The binder covers an acid-rich surface of a host cell surface-exposed lipoprotein from the Terrabacteria group: two helical stretches, each bearing a tyrosine, and the loop between them.

Target sequence: MRSIVKRDAQYAVDHCGADWYEQAYKCAKGYMEDNSLSRSELIDQLIYEGYSPEQAIYGVDRVFR

The starting design is a helical minibinder of 86 residues: NPDFEFEAARILGRARRMVDFAERKLESGEIEDPEEARRQRESFLRGAEKRERKAEEAERTGNEEIAEEFREFARRFREIAEALLN

In silico complex, binder last:
């Protein structure tokens, strides 16, 4: 699999200047629209994609709030 | 409908990343807890169903290549769900 050295989330922020915390929330929201993931599963997915734990928790908790 | 293709690409990208992560966890043996395995299995089964519905939508709008991509990911999601039983 080709990896652009950068994770999908990191690539998006680097190229559009988006707020990392806001992007984490949008990413989490998209995952929950497509799937039924638990809070911990969603956090783990975002961390896998390159978000910091703080960014992932922030984004996911906005979805689960 | 160009909005349909754009949204489909985002959904397919998320599906690919979920498959990548799940396959890595299965290969490494990280999912040892039976309760966690059961929850993830259910998540992938529900995700497969959603992709199958998206494939039907894509067919109805004449987007056959996109429909096949959704079907492929639905199959992969079901394969991951099966692996989580073992």
């Amino acid at each position: 699999m080709r990896s652009i050295v950068k994770r999908d989330a990191q690539y998006a922020v680097d190229h559009c200047g988006a707020d990392w915390y806001e992007q984490a929330y949008k990413c989490a929201k998209g995952y929950m629209e497509d799937n039924s993931l638990s809070r911990s599963e969603l956090i783990d997915q975002l961390i896998y994609e390159g978000y910091s734990p703080e960014q992932a928790i922030y984004g996911v908790d906005r979805v689960f709030r | 409908n160009p909005d349909f293709e754009f949204e489909a690409a985002r959904i397919l990208g998320r599906a690919r990343r979920m498959v990548d992560f799940a396959e890595r966890k299965l290969e490494s043996g990280e999912i040892e807890d039976p309760e966690e395995a059961r929850r993830q299995r259910e998540s992938f089964l529900r995700g497969a169903e959603k992709r199958e519905r998206k494939a039907e939508e894509a067919e109805r709008t004449g987007n056959e290549e996109i429909a096949e991509e959704f079907r492929e990911f639905a199959r992969r999601f079901r394969e991951i769900a099966e692996a989580l039983l073992n």

All structures here, and the effect of every edit, are computed rather than measured.

## Mutant 1: R17S

Were the binder to carry R17S, how would it fare against the starting design? Likely on par with it. In the binder's first helix, R17 hydrogen-bonds to target Y31 and Q45 and forms a salt bridge with E49. Serine hydrogen-bonds to the same residues, which may offset the lost charge pairing. The starting design remains the current lead.

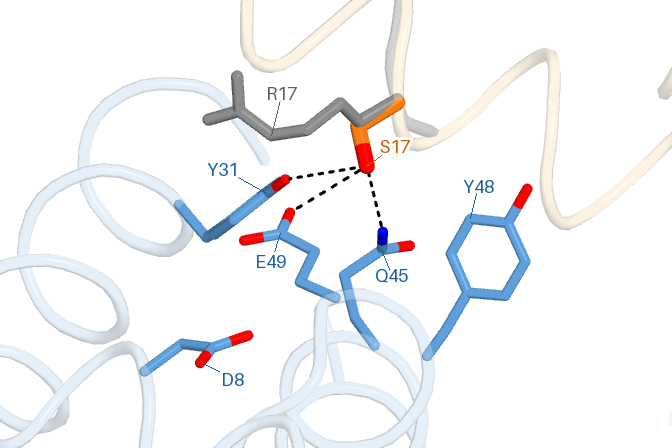
R17S beside target Y31, Q45 and E49, with the old side chain gray, the new one orange and target residues blue. Here and below, any dashes link polar atoms that lie close in one sampled model; the text goes by what most predictions agree on, which may be fewer bonds.

## Mutant 2: R24Y

Does R24Y leave the target bound more firmly? Yes, by prediction. At this first-helix position, both side chains rest against target Y48, and an aromatic ring may make the better partner for that tyrosine. This mutant becomes the current lead.

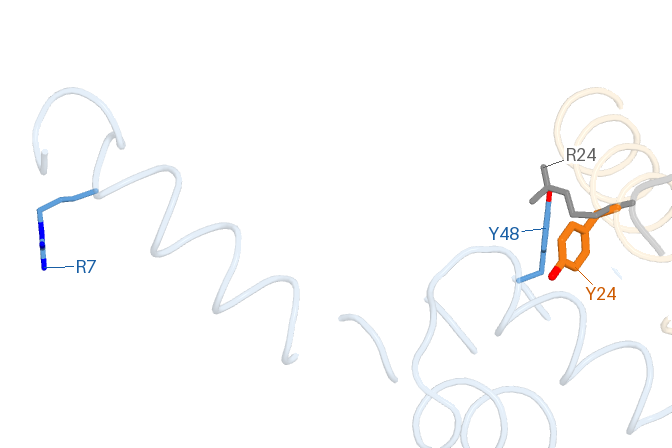
R24Y with target R7 and Y48.

## Mutant 3: F21E and R51K

Relative to the current lead, would F21E with R51K be expected to raise or lower binding? Lower it sharply, most likely. Binder F21 lies across target D44, Q45 and Y48, while R51, in the second helix, hydrogen-bonds to target N35 and the D34 backbone. The mutant cannot be placed reliably. Glutamate may be repelled by D44, but either edit could be responsible.

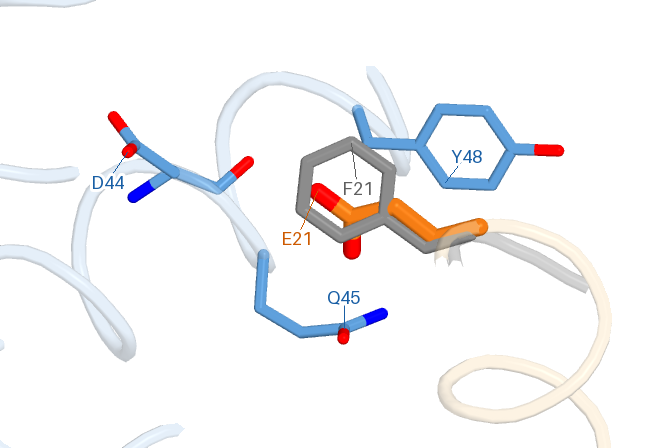
F21E laid onto the earlier pose, near target D44, Q45 and Y48.

## Mutant 4: R14K and S43P

How would a binder carrying R14K and S43P fare? Likely far worse than the current lead. Lysine keeps binder R14's packing against target G30 and Y31, but loses its hydrogen bond to the G30 backbone and its salt bridge with D34. Proline touches target L37, gives up serine's hydrogen bonds to S36 and E41, and may distort the second helix. New salt bridges from binder R10 to target E33 and D34 apparently cannot compensate.

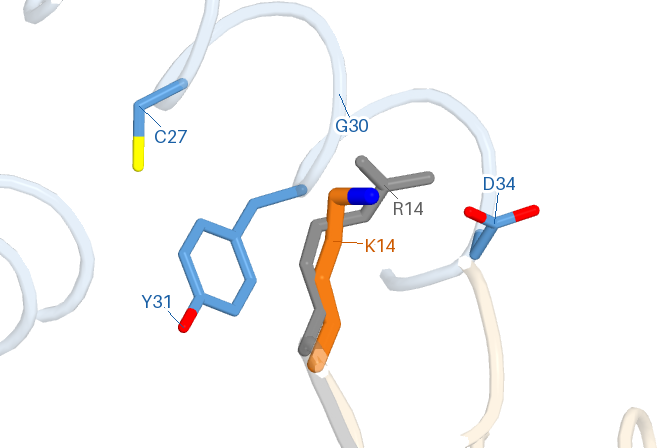
R14K among target C27, G30, Y31 and D34.

## Mutant 5: R14L and F77Q

Is the target held more firmly with R14L and F77Q? No, the predicted hold is much weaker, and no dependable pose emerges. Leucine cannot supply R14's polar bonds. Binder F77, in the third helix, only grazes target N35, so any harm from glutamine might come through the binder's own fold.

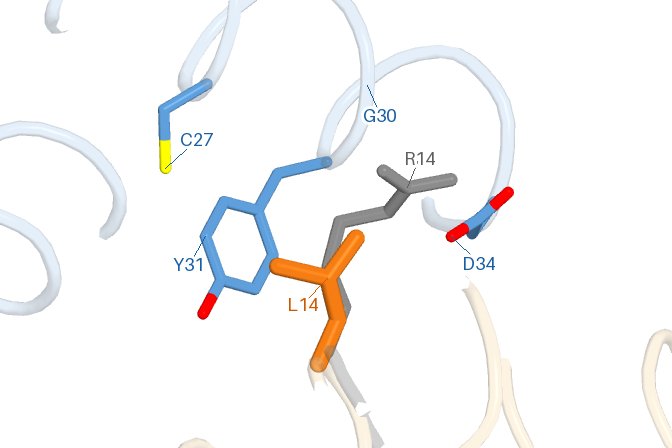
R14L overlaid on the earlier pose, with target G30, Y31 and D34.

## Mutant 6: M18E and R51H

Should we expect M18E with R51H to raise or lower binding? Most likely lower it greatly. Binder M18 nestles against target Y31, N35 and L37, where burying a charge is probably costly, and histidine may fall short of R51's hydrogen-bond partners. The pose is uncertain, and the two effects cannot be separated.

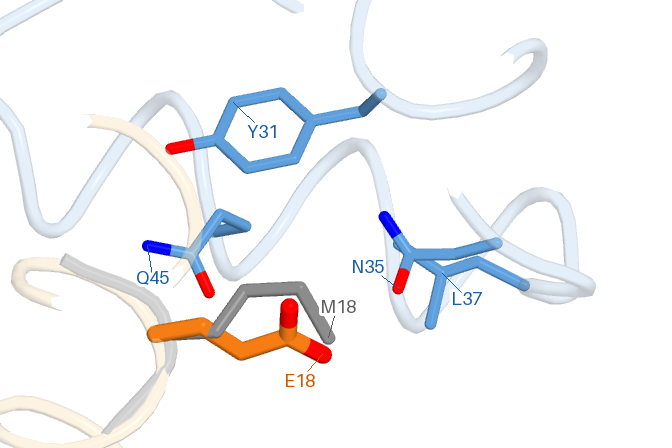
M18E set on the earlier pose, beside target Y31, N35, L37 and Q45.

## Mutant 7: R14P and R17K

With R14P and R17K, how would the binder compare? Likely far worse, with no trustworthy placement on the target. Proline removes the side chain that reaches target G30 and D34 and may kink the first helix. Lysine at 17 retains the charge that pairs with target E49, though its own effect is unknown.

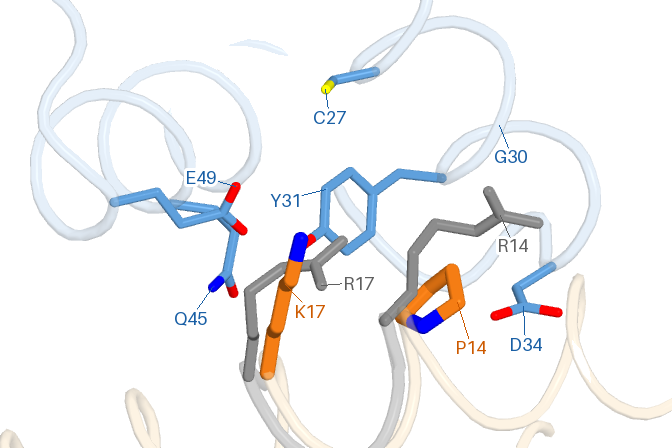
R17K and R14P with target G30, Y31, D34, Q45 and E49.

## Mutant 8: R17M and S43Y

Do R17M and S43Y tighten the grip on the target? No, they are predicted to loosen it considerably. Methionine keeps the backbone hydrogen bond to target Q45 and lies against Y48 and E49, but loses the Y31 hydrogen bond and E49 salt bridge. Tyrosine replaces serine's hydrogen bonds with packing against target S36, L37 and E41. Both edits trade polar bonds for packing, which may suit this surface poorly.

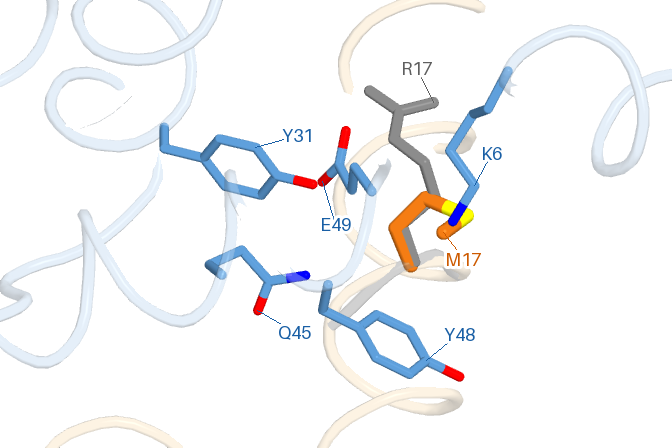
R17M near target Y31, Q45, Y48 and E49.

## Mutant 9: R39Q and K50Y

Would R39Q with K50Y be expected to raise or lower binding? Raise it, most likely. Both sit in the binder's second helix. R39 only brushes target E41, whereas glutamine settles against S38 and E41 and hydrogen-bonds to S38. Tyrosine leans on target D34, as lysine does. The new S38 contact is a plausible cause, but neither edit is tested alone. Both join R24Y in the current lead.

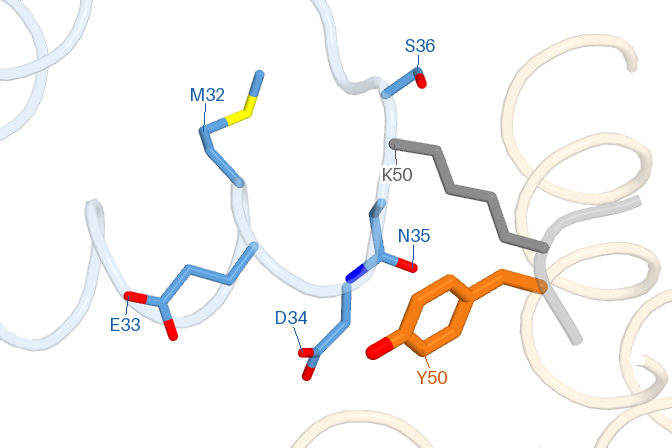
K50Y beside target E33, D34, N35 and S36.

## Mutant 10: M18S

Were the binder to carry M18S, how would it do? Likely far worse than the current lead. Serine scarcely reaches target Y31 and Q45, and methionine's packing against N35 and L37 disappears. Binder Q39 and S43 also lose their hydrogen bonds to the target loop, suggesting that M18's nonpolar bulk helps seat the neighboring helix.

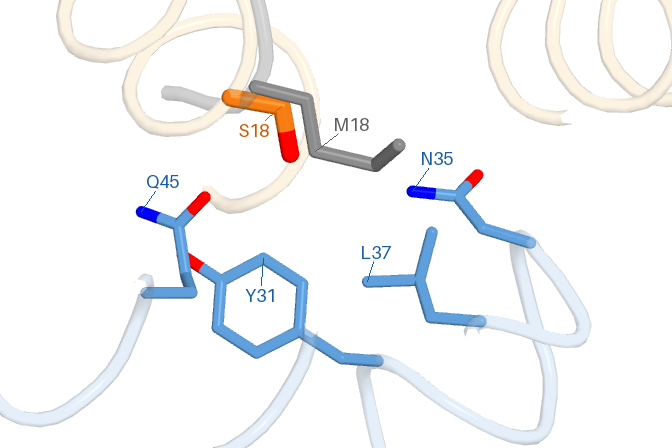
M18S with target Y31, N35, L37 and Q45.

## Mutant 11: Y24W

Does Y24W leave the target more firmly bound? No, about as firmly, by prediction. Tryptophan lacks tyrosine's steady contact with target Y48, but binder D20 now rests against that ring, perhaps making up the difference. The current lead keeps Y24.

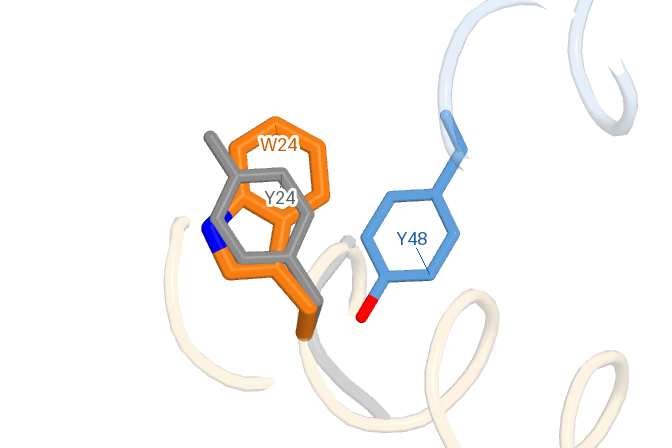
Y24W with target Y48.

## Mutant 12: I11T

Would I11T raise or lower predicted binding? Neither; it likely leaves it about unchanged. In the first helix, threonine preserves isoleucine's packing against target D34 and adds a hydrogen bond to it. That bond may merely replace one to water. The current lead keeps I11.

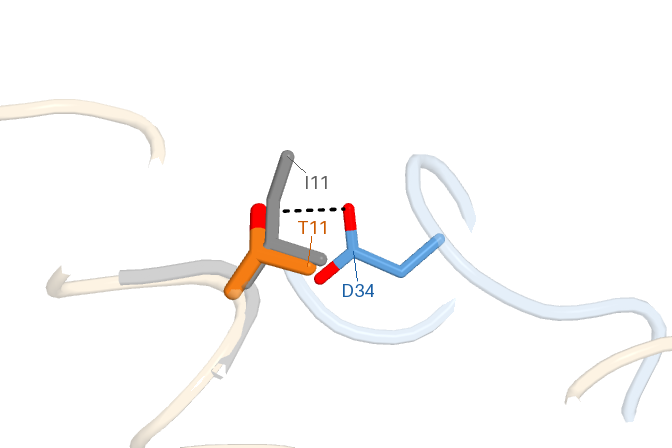
I11T beside target D34.

## Mutant 13: R14A and Y24R

How would the binder fare with R14A and Y24R? Likely far worse, and its position on the target is unresolved. Alanine cannot reproduce R14's bonds to target G30 and D34, while Y24R undoes the earlier gain beside target Y48. Both may contribute.

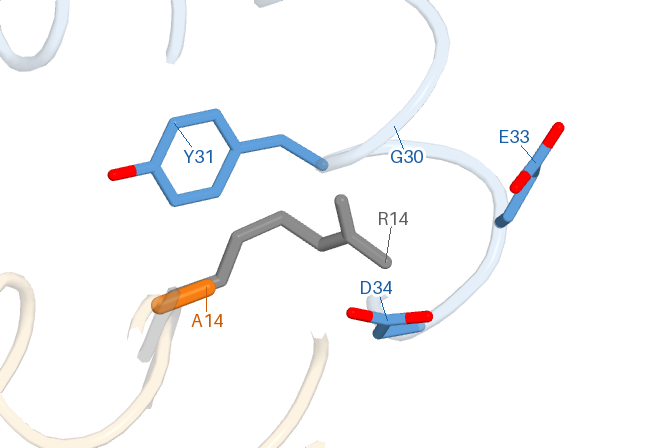
R14A placed on the earlier pose, with target G30, Y31, E33 and D34.

## Mutant 14: R14A

Does R14A alone give a firmer hold than the current lead? No, the computed hold is far weaker. Alanine touches only target Y31, the binder shifts, and its Q39 leaves target S38 and E41. This isolates the cost of losing R14 and suggests that its bonds to G30 and D34 keep the whole binder aligned.

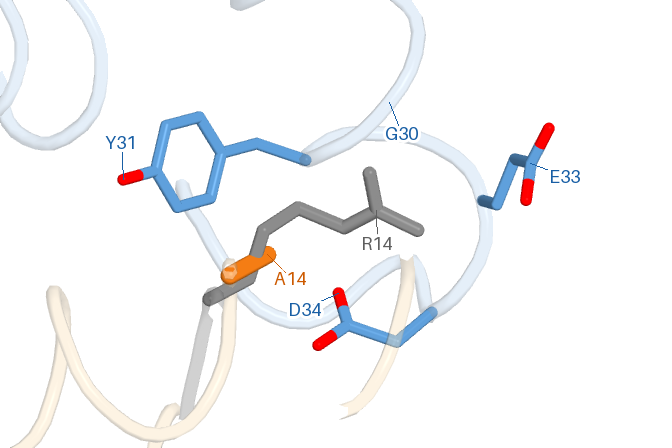
R14A among target G30, Y31, E33 and D34.

## Mutant 15: Y24I

Is Y24I expected to raise or lower binding? Lower it steeply, most likely, leaving no credible pose. Lost packing against target Y48 cannot explain this alone, since tryptophan manages without it. Isoleucine branches close to the backbone and may fit this helical site less well than arginine, tyrosine or tryptophan.

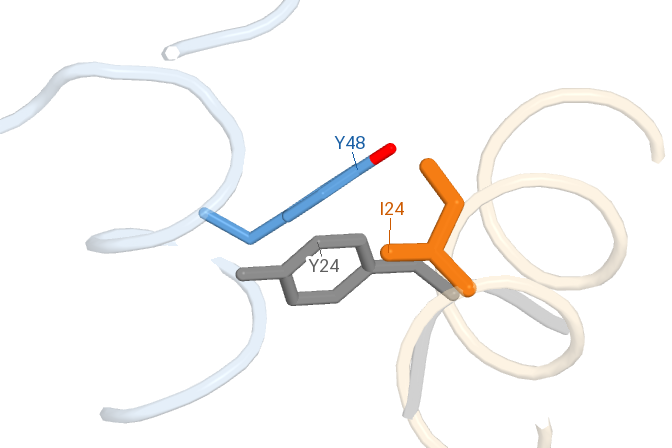
Y24I superimposed on the earlier pose, beside target Y48.

## Mutant 16: D20F and F21N

Were the binder to carry D20F and F21N, how would it compare? Likely far worse, with no reliable arrangement of the complex. Binder D20 only skims target Y48, whereas F21 covers D44, Q45 and Y48. A ring one position earlier points in another direction and probably cannot replace that coverage, although neither edit is isolated.

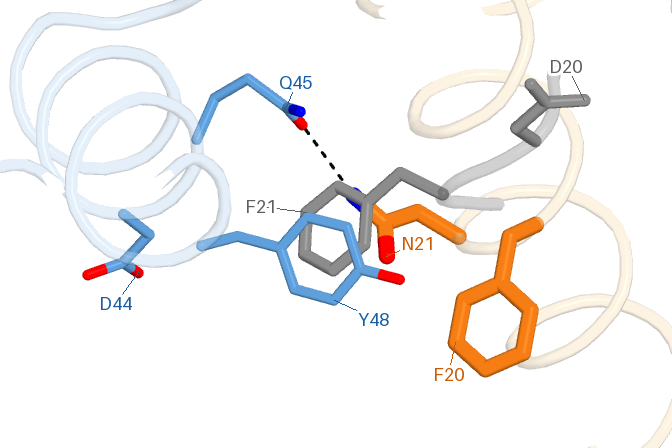
F21N and D20F with target D44, Q45 and Y48.

## What this target wants

The best design carries R24Y, R39Q and K50Y, and is predicted to bind far better than the start, with a confidently modelled interface: NPDFEFEAARILGRARRMVDFAEYKLESGEIEDPEEARQQRESFLRGAEYRERKAEEAERTGNEEIAEEFREFARRFREIAEALLN

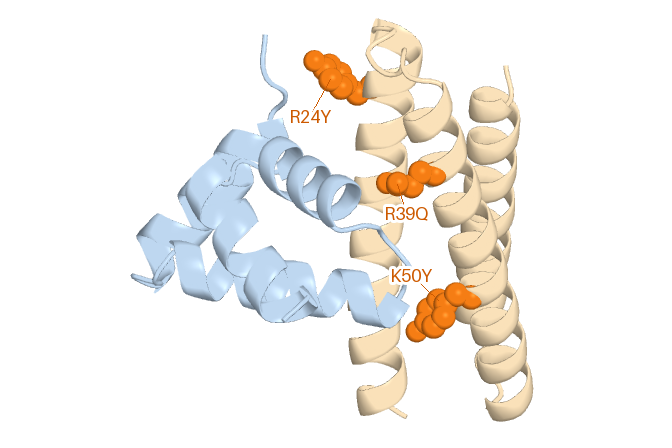
The final complex, with the target pale blue, the binder pale orange and side chains that differ from the start as orange spheres.

The predictions most clearly favor three residues in the binder's first helix: arginine at 14, bonding to target G30 and D34; nonpolar methionine at 18, against Y31, N35 and L37; and an aromatic at 24, near Y48. They also support phenylalanine at 21, though only through paired edits. Position 17 accepts arginine or serine, both hydrogen-bond donors, and position 11 takes isoleucine or threonine.

In the second helix, the favored design has Q39, S43 and R51 hydrogen-bonding in and around the target loop, with Y50 against target D34. That evidence also comes from paired edits.

The predictions argue against shrinking binder residues 14 or 18 and against isoleucine at 24. More tentatively, they disfavor prolines in the contact helices, acidic side chains at 18 or 21, and exchanging the polar bonds at 17 and 43 for packing.